# Mutations in a minibinder against a Pseudodesulfovibrio phosphohydrolase

The binder covered a surface of loops, short strands and helices on a putative metal dependent phosphohydrolase from Pseudodesulfovibrio. Much of this surface was acidic, with a more basic patch to one side. All effects on binding reported here, like the structures behind them, were computed and not measured.

Target sequence: MADVENNTKSSRDNDPDNLSTEDYNQIDPHILECFPPVRYPVDLYEFRESAGLLSRIYTAGEDVSGAQRERFRELSEDGDLFFSRKQISQYSATVATNIKMALKDPNLAWEEKSSILIGELKIRQDDLFDHPMPRELKALTQTLETLCSYLSRSPSHIMKIVQHIHADLSPPRRRVNASLMALAVYTKLHREDLHSKTLNAVALGFFLYDIGMTKISHLMLGRKQKLTPMEQRTMRGHPGKSDTILTRLSLIQPEIREPALQHHERLNGSGYPNKLKGNAISQLGRIVAVTDTYSAMITDTPQRRGFSTAEAAAELLNREELYDPVICRTLVRFLQTIPS

Starting binder sequence: MLTPQQLRRARRIARNAMRLFRRNGMDANDVLDAGREQLKLYHRIQAKKSGATPEEQRVDQARLRAIYREVAAEFGIDLTDDEVDRRLDFDADD

Backbone model:
């Protein structure tokens, strides 16, 4: 009777070694520990190797006794505890409350993991910008190390990041999207050299590129009215504020500082604060000059609607006196891979 | 030391994780990492339960490296001994 009820699909036609892929997935013991202790979010199944069958041993929402928790733990340790993917939404929602475990969970696809990771990066970047202190820096750094670990092992993962950037072009995403696009461009340009401490430092520099932007400067950008000349001068001072903040945080590495200090420089020397020309602007500074401008173009402001991706690409490609053509073409190649 | 049943379970656990990642469109490195993490976790749990000595753990680790290589080959990924040793480092955290 239980076998008939628990075999709602033709599981006896399935290879037992194949049970985890389409319909049922094994639950890692560490993931099981993320479940609420009183009631579990999904039905649980025991795999009986001798019979080659799954039997339901728990129904979602029932109270979980101490004896049941011990039994489930033992089954999970032996690789014999499963859930049905029909309940993947309930499973994912529960696991996602523990970001660290969610990122390690084999039952979550890279698409789901990358979305969670970008959300965490946004939160950590915002926290650090609001309160630029060592604790907030450490939190952002640790999250970036996780992303860089994925990218150094599998650079193609950056494609999902680029897709996620374009799924949310709202004003709150402008800064993190610029940072992520910079990392994407860098990853493409440096595929053969991604598994070094340099990648971690480069990623941090991209995420700190606008750290000198104050809350008052943010409020100025959020207004519908045009900036006064005095307000414009305030905005142009933020690279100097970045220098101060980065120095206070003991961040002396060029890879970390260059994006913040140079992303308003332009190739023809018309930028600021130092009017650097051509290759006097570091590659990292040239990358963020492009991606900050791109993100600003595609993001709505109170003053104007955002450009389409095609319009932004054309603007960047038509201004080779301002923006590095190799970096712009690299960006445009990513835009061509975004599903329409 | 791991029993024949425990070695069959380790193989199934690694295979299931690798298969899931492959079907979710993950590349070879992510597939290999999925199997790696499952084998490391399984070994840590079973060694703690049994009170395995360092020498017994070394023997079991060699067996799990062989399983890792064999399961990877099922997915068309041929690993050298050096690649297996680098990827399945039981002394590394996470």
């Amino acid at each position: 009777m239980a076998d008939v009820e628990n075999n709602t699909k033709s599981s006896r036609d399935n290879d037992p070694d194949n049970l985890s892929t389409e319909d049922y997935n094994q639950i890692d013991p560490h993931i099981l520990e993320c479940f609420p202790p009183v009631r579990y979010p999904v039905d649980l199944y025991e795999f009986r190797e001798s019979a080659g069958l799954l039997s339901r041993i728990y129904t979602a929402g029932e109270d979980v006794s101490g004896a049941q928790r011990e039994r489930f733990r033992e089954l999970s340790e032996d690789g014999d505890l499963f859930f049905s993917r029909k309940q993947i939404s309930q499973y994912s929602a529960t696991v996602a409350t523990n970001i660290k475990m969610a990122l390690k969970d084999p039952n979550l696809a890279w698409e789901e993991k990358s979305s969670i990771l970008i959300g965490e990066l946004k939160i950590r970047q915002d926290d650090l910008f609001d309160h630029p202190m060592p604790r907030e820096l450490k939190a952002l750094t640790q999250t970036l190390e996780t992303l860089c670990s994925y990218l150094s092992r599998s650079p193609s993962h950056i494609m999902k990041i680029v897709q996620h950037i374009h799924a949310d072009l709202s004003p709150p995403r402008r800064r993190v999207n610029a940072s992520l696009m910079a990392l994407a461009v860098y990853t493409k340009l440096h595929r053969e050299d991604l598994h070094s401490k340099t990648l971690n430092a480069v990623a941090l520099g991209f995420f700190l590129y606008d750290i000198g932007m104050t809350k008052i400067s943010h409020l100025m950008l959020g207004r519908k009215q045009k900036l006064t000349p005095m307000e414009q001068r305030t905005m142009r001072g933020h690279p100097g504020k970045s220098d101060t903040i980065l120095t206070r945080l003991s961040l002396i590495q060029p890879e970390i500082r260059e994006p913040a200090l140079q992303h308003h420089e332009r190739l023809n020397g018309s930028g600021y604060p130092n009017k650097l020309k051509g290759n006097a602007i570091s590659q990292l500074g040239r990358i963020v000059a492009v991606t900050d401008t791109y993100s600003a173009m595609i993001t709505d402001t109170p003053q104007r609607r955002g450009f389409s991706t095609a319009e932004a690409a054309a603007e960047l490609l038509n201004r080779e006196e301002l923006y590095d053509p190799v970096i712009c073409r690299t960006l445009v190649r990513f835009l061509q891979t975004i599903p329409s | 030391m791991l029993t024949p049943q425990q070695l069959r379970r380790a193989r199934r656990i690694a295979r299931n994780a690798m298969r899931l990642f492959r079907r979710n469109g993950m590349d070879a490195n992510d597939v290999l990492d999925a199997g790696r993490e499952q084998l490391k976790l399984y070994h840590r749990i079973q060694a703690k339960k049994s009170g395995a000595t360092p020498e017994e753990q070394r023997v079991d680790q060699a067996r799990l490296r062989a399983i890792y290589r064999e399961v990877a080959a099922e997915f068309g990924i041929d690993l050298t001994d050096d690649e297996v040793d680098r990827r399945l480092d039981f002394d590394a955290d996470d």

The 94-residue binder met the target through its first two helices and their connecting loop. Each trial mutated the reference, meaning the best design so far, and was compared with it.

## Trial 1: D30E/Q38M

D30E/Q38M was predicted to be harmless but brought no gain. In binder helix 2, the longer Glu30 traded a hydrogen bond with target His157 for a salt bridge with target Lys160, while Met38 lost the glutamine's hydrogen bond to target Asp28. These changes may have offset each other.

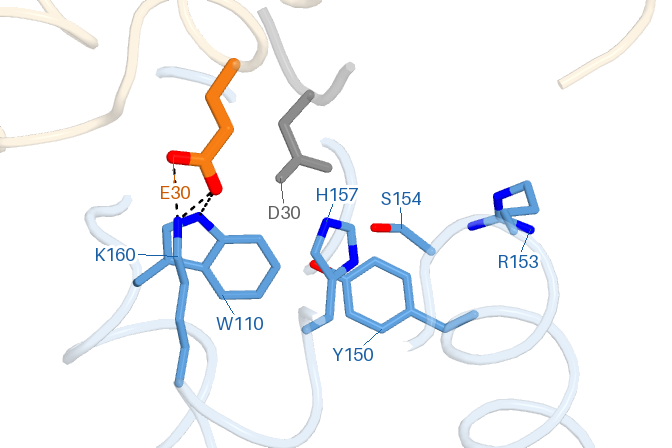
D30E, with the old side chain gray, the new one orange, and target residues including His157 and Lys160 blue. Throughout, dashed lines are the polar contacts of just the one model drawn; a bond that most other predictions lack is treated as absent in the text.

## Trial 2: R12Y

R12Y made the modelled interaction much weaker. Arg12, in binder helix 1, had formed a salt bridge with target Asp80 and a hydrogen bond to the target's Gly79 backbone. The variant could not be placed reliably, plausibly because tyrosine lacks the charge suited to this acidic loop.

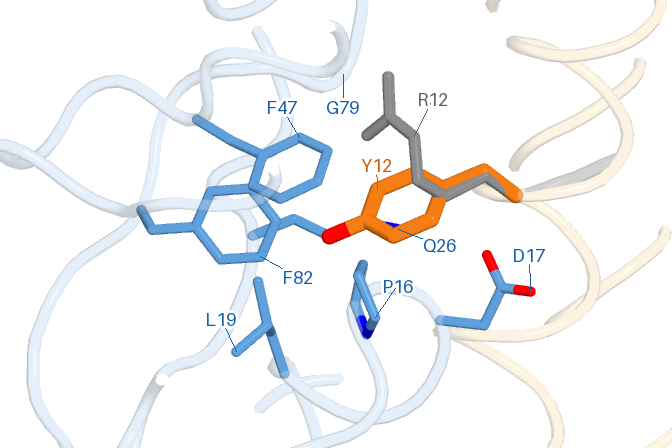
R12Y overlaid on the reference pose, near target Phe47, Gly79 and Phe82.

## Trial 3: R9H/I45F

R9H/I45F was predicted to be harmful. Binder Arg9 had paired with target Asp78 and Asp80, and binder Ile45 had rested against target Glu77. A mostly neutral histidine would replace those salt bridges poorly, but the pose was uncertain and neither mutation was tested alone.

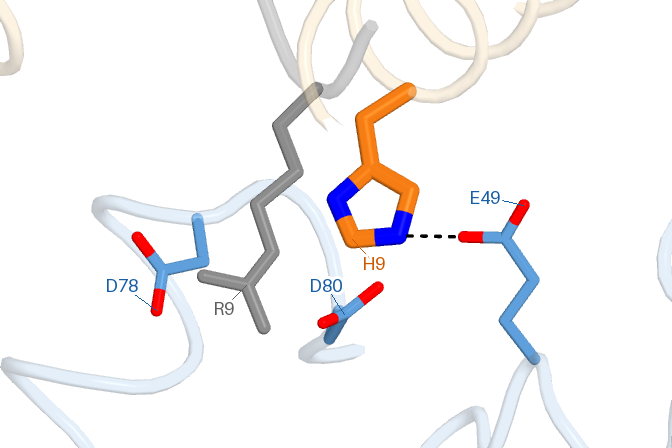
R9H beside target Glu49, Asp78 and Asp80.

## Trial 4: R12N/D30Y

With R12N/D30Y, the modelled interaction weakened sharply. Asparagine lacks the reach and charge that binder Arg12 offered target Asp80, and tyrosine added bulk where binder Asp30 had met target His157. No dependable pose emerged to distinguish these possible causes.

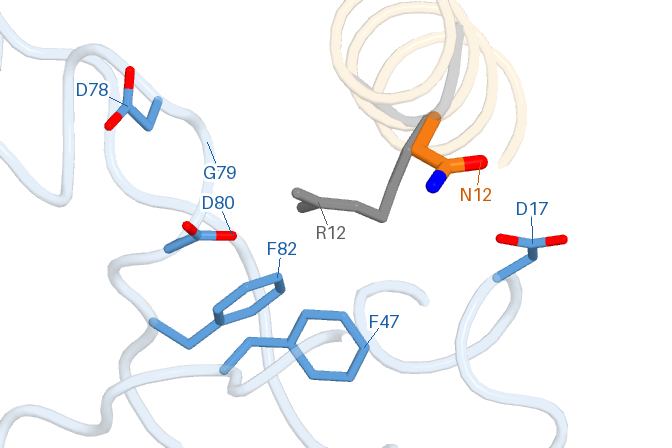
R12N overlaid on the reference pose, near target Gly79 and Asp80.

## Trial 5: L20Y

L20Y was predicted to be very harmful. Leu20, in binder helix 1, had nestled against target Asn25, Pro106 and Asn107. An aromatic ring may have been too large for that space, although the variant's own contacts were unresolved.

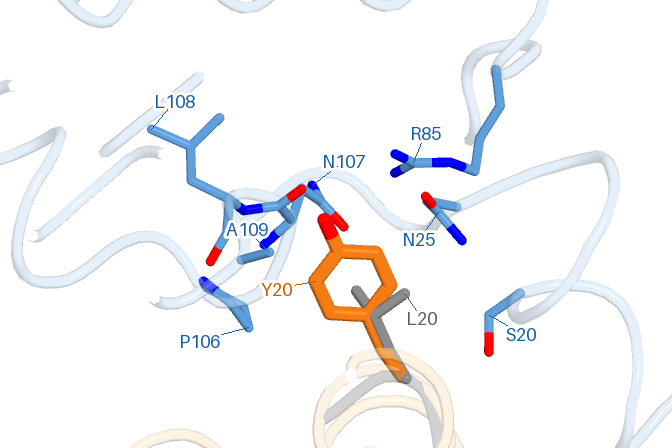
L20Y overlaid on the reference pose, near target Asn25, Pro106 and Asn107.

## Trial 6: R12V/I45Y

R12V/I45Y left the modelled interaction far weaker. Valine could not reproduce the salt bridge from binder Arg12 to target Asp80, and tyrosine enlarged the side chain facing target Glu77. The binder's placement was uncertain, but the result resembled the earlier losses of Arg12.

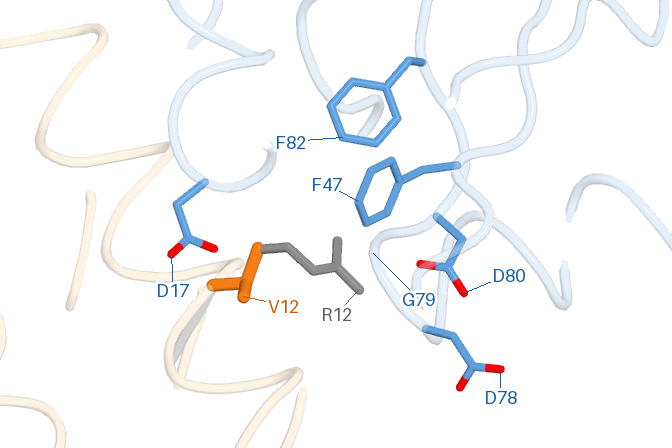
R12V overlaid on the reference pose, near target Phe47 and Asp80.

## Trial 7: R15Q

R15Q was predicted to be harmless. Binder helix 1 lost its salt bridge to target Asp17, and Gln15 found no lasting partner. That pairing appeared dispensable, or was offset by new contacts such as binder Lys49 with target Asp78.

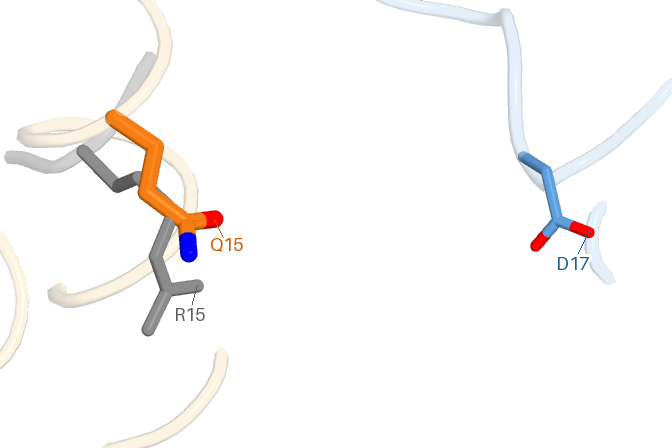
R15Q beside target Asp17.

## Trial 8: I45H

After I45H, the modelled interaction was essentially unchanged, and the starting design remained the reference. Histidine lay against target Glu77 as isoleucine had, suggesting that this helix 2 position tolerated a polar ring. Binder Lys49 lost its salt bridge to that glutamate, while binder Arg9 gained one to target Glu49.

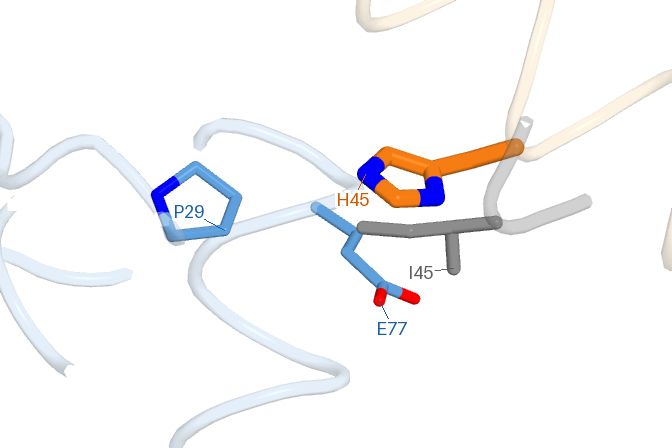
I45H beside target Pro29 and Glu77.

## Trial 9: R12A/R19L

The pair R12A/R19L was predicted to be strongly harmful. It removed both the binder Arg12 side chain that paired with target Asp80 and the binder Arg19 side chain that hydrogen-bonded to the target's Asp17 backbone. No reliable pose resulted, and lost positive charge against an acidic surface was a likely cause.

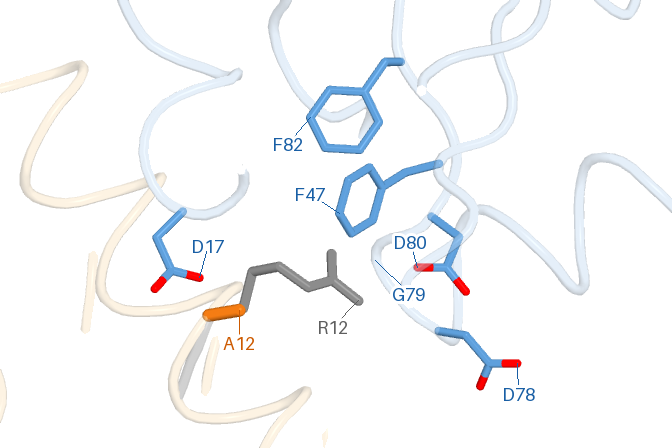
R12A overlaid on the reference pose, near target Asp78, Gly79 and Asp80.

## Trial 10: F21S

F21S made the modelled interaction much stronger, and this variant became the reference. Phe21, in binder helix 1, had pressed against target Pro106, whereas serine made no persistent contact. No new contact explained the gain; the ring may have crowded the target loop or the binder's own helices.

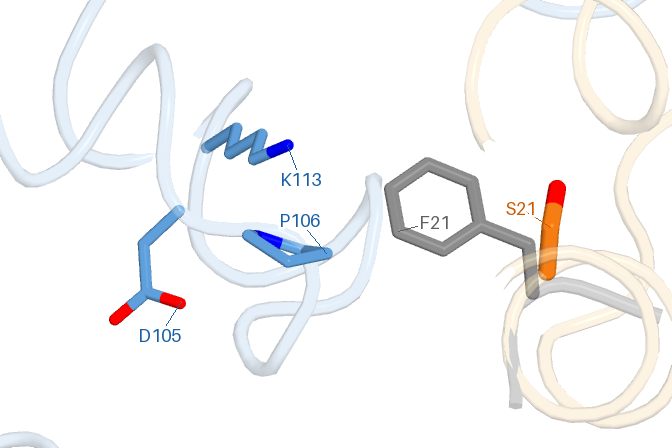
F21S beside target Asp105, Pro106 and Lys113.

## Trial 11: D27Y

Added to the F21S reference, D27Y was predicted to be harmful. Asp27, in the binder's connecting loop, had hydrogen-bonded to target Ser154. Tyrosine merely leaned on target Ser154 and Ser156, suggesting that a bulky ring suited these small polar residues less well.

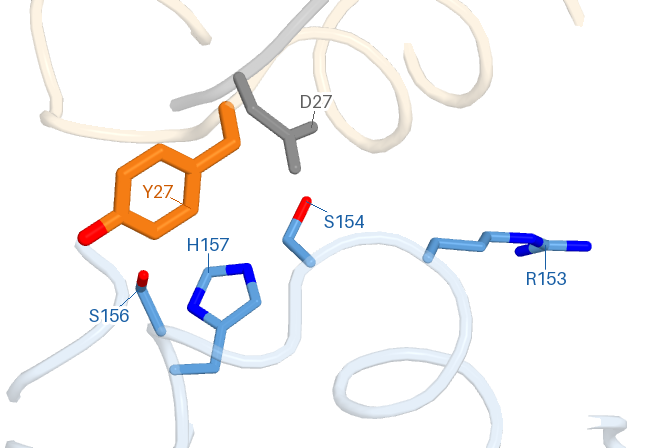
D27Y beside target Ser154 and Ser156.

## Trial 12: L20A

L20A was predicted to be helpful and was carried forward with F21S. Leucine had touched target Thr21, Asn25, Pro106 and Asn107, and alanine kept only Pro106. Elsewhere, binder Ile13 and Asn16 gained contacts with target Gln26. Together with L20Y, this suggested that a small side chain let helix 1 settle better.

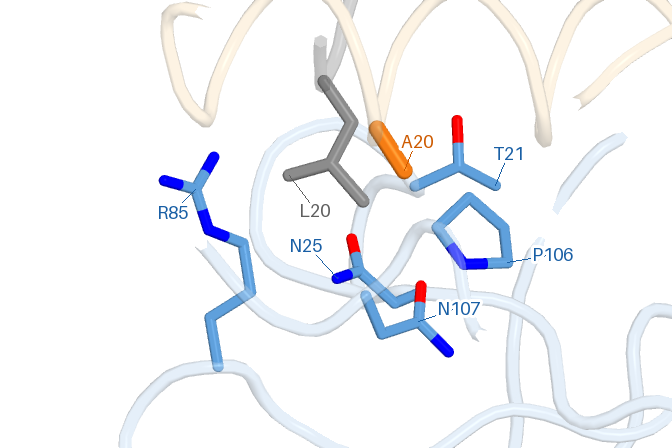
L20A beside target Thr21, Asn25, Pro106 and Asn107.

## Trial 13: R12Y/I13N

With R12Y/I13N, the modelled interaction became weaker. Binder Tyr12 lay against target Phe82 but lacked the arginine's salt bridge to target Asp80 and backbone hydrogen bonds to target Asp78 and Gly79. Binder Asn13 hydrogen-bonded to target Gln26 but gave up the isoleucine's packing against the acidic loop. The new contacts apparently did not compensate.

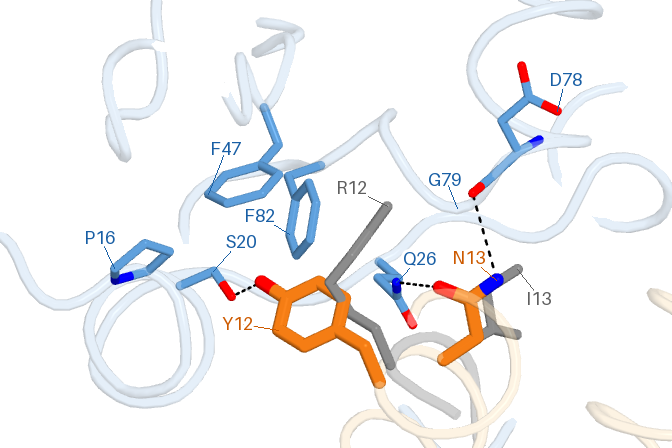
R12Y/I13N among target Gln26, Asp78, Gly79 and Phe82.

## Trial 14: D27T

D27T was predicted to be harmless, and the reference was kept. Threonine only grazed target Ser154 and His157, losing the aspartate's hydrogen bond to the serine. The earlier cost of D27Y therefore probably owed more to bulk than to that missing bond.

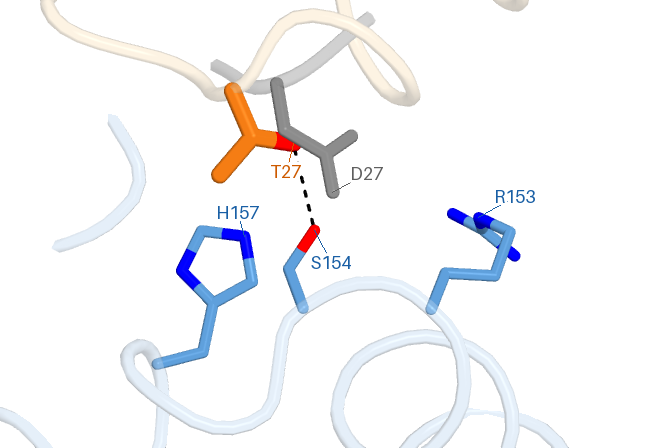
D27T beside target Arg153, Ser154 and His157.

## Trial 15: N16E/Q38R

N16E/Q38R greatly weakened the modelled interaction. Binder position 16 switched its hydrogen bond from target Gln26 to target Thr21. Binder Arg38 only brushed target Asp28, which glutamine had hydrogen-bonded. A new negative charge near an acidic surface may have been unfavorable, but the trial did not separate the mutations.

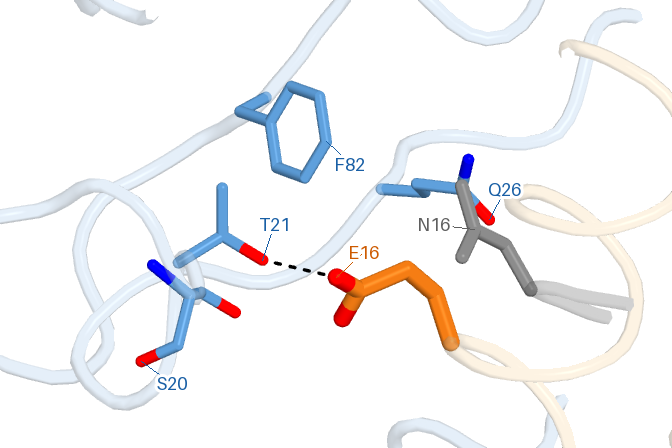
N16E beside target Ser20, Thr21, Gln26 and Phe82.

## Trial 16: D30E

D30E alone left the modelled interaction about as strong as before and was not retained. Binder Asp30 had only skimmed the target in this reference, whereas glutamate reached far enough to hydrogen-bond to target Tyr150 and His157. The loss of a salt bridge between binder Asp33 and target Arg153 may have cancelled any benefit.

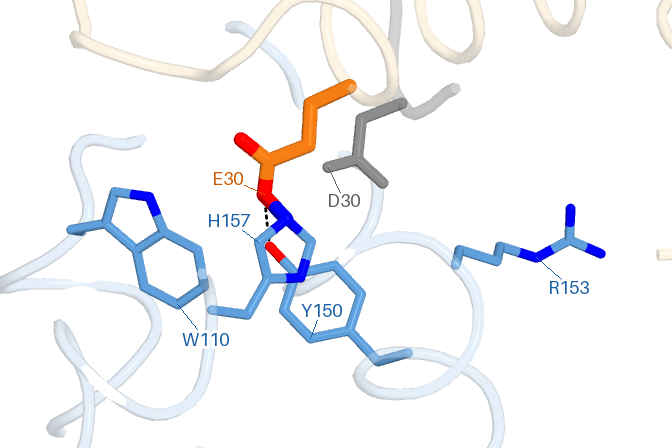
D30E beside target Tyr150, Arg153 and His157.

## Trial 17: E37D/Q38R

E37D/Q38R was predicted to be helpful, and both mutations were kept. Binder Arg38 replaced the glutamine's hydrogen bond to target Asp28 with a salt bridge and hydrogen-bonded to the backbone of target Ser76 and Glu77. Binder position 37 had no stable target contact before or after. Arginine suited these acidic surroundings, but it had not made these bonds alongside N16E, so the gain could be assigned only to the pair.

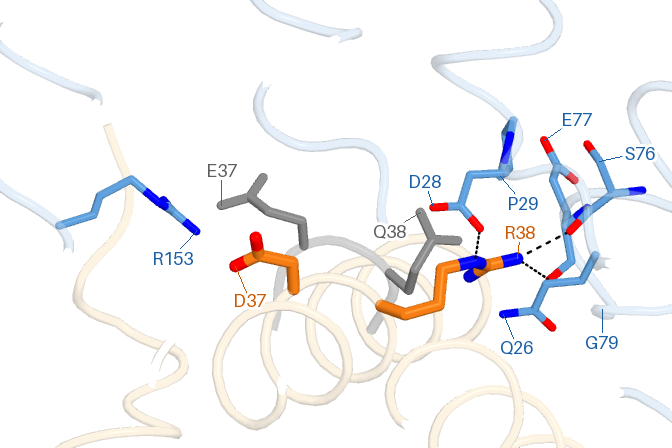
E37D/Q38R with target Asp28, Ser76, Glu77 and Arg153.

## The design with F21S/L20A/E37D/Q38R

The best design overall carried F21S/L20A/E37D/Q38R. Its modelled interaction was much stronger than that of the start, and its interface was predicted with confidence.

Final binder sequence: MLTPQQLRRARRIARNAMRASRRNGMDANDVLDAGRDRLKLYHRIQAKKSGATPEEQRVDQARLRAIYREVAAEFGIDLTDDEVDRRLDFDADD

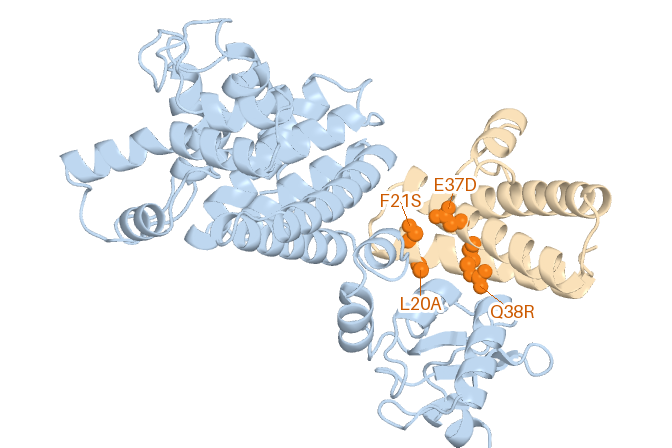
The final complex, with the target pale blue, the binder pale orange and side chains that differ from the start as orange spheres.

## What the predictions favored

The predictions favored arginines facing the target's acidic residues. Binder Arg12, held by target Asp80 and the neighboring backbone, had the clearest support, since every variant lacking it fared worse. Binder Arg9 against target Asp78 and binder Arg38 against target Asp28 fitted the same pattern, although both were varied only alongside other mutations.

Near target Pro106, the predictions favored small side chains, with alanine at binder position 20 and serine at 21 each supported by a single mutation. Binder positions 15, 27, 30 and 45 were more permissive, accepting glutamine, threonine, glutamate and histidine, respectively, without gain.

The changes to avoid were replacement of Arg12, aromatic bulk at binder positions 20, 21 and 27 and, less certainly, a negative charge at binder position 16.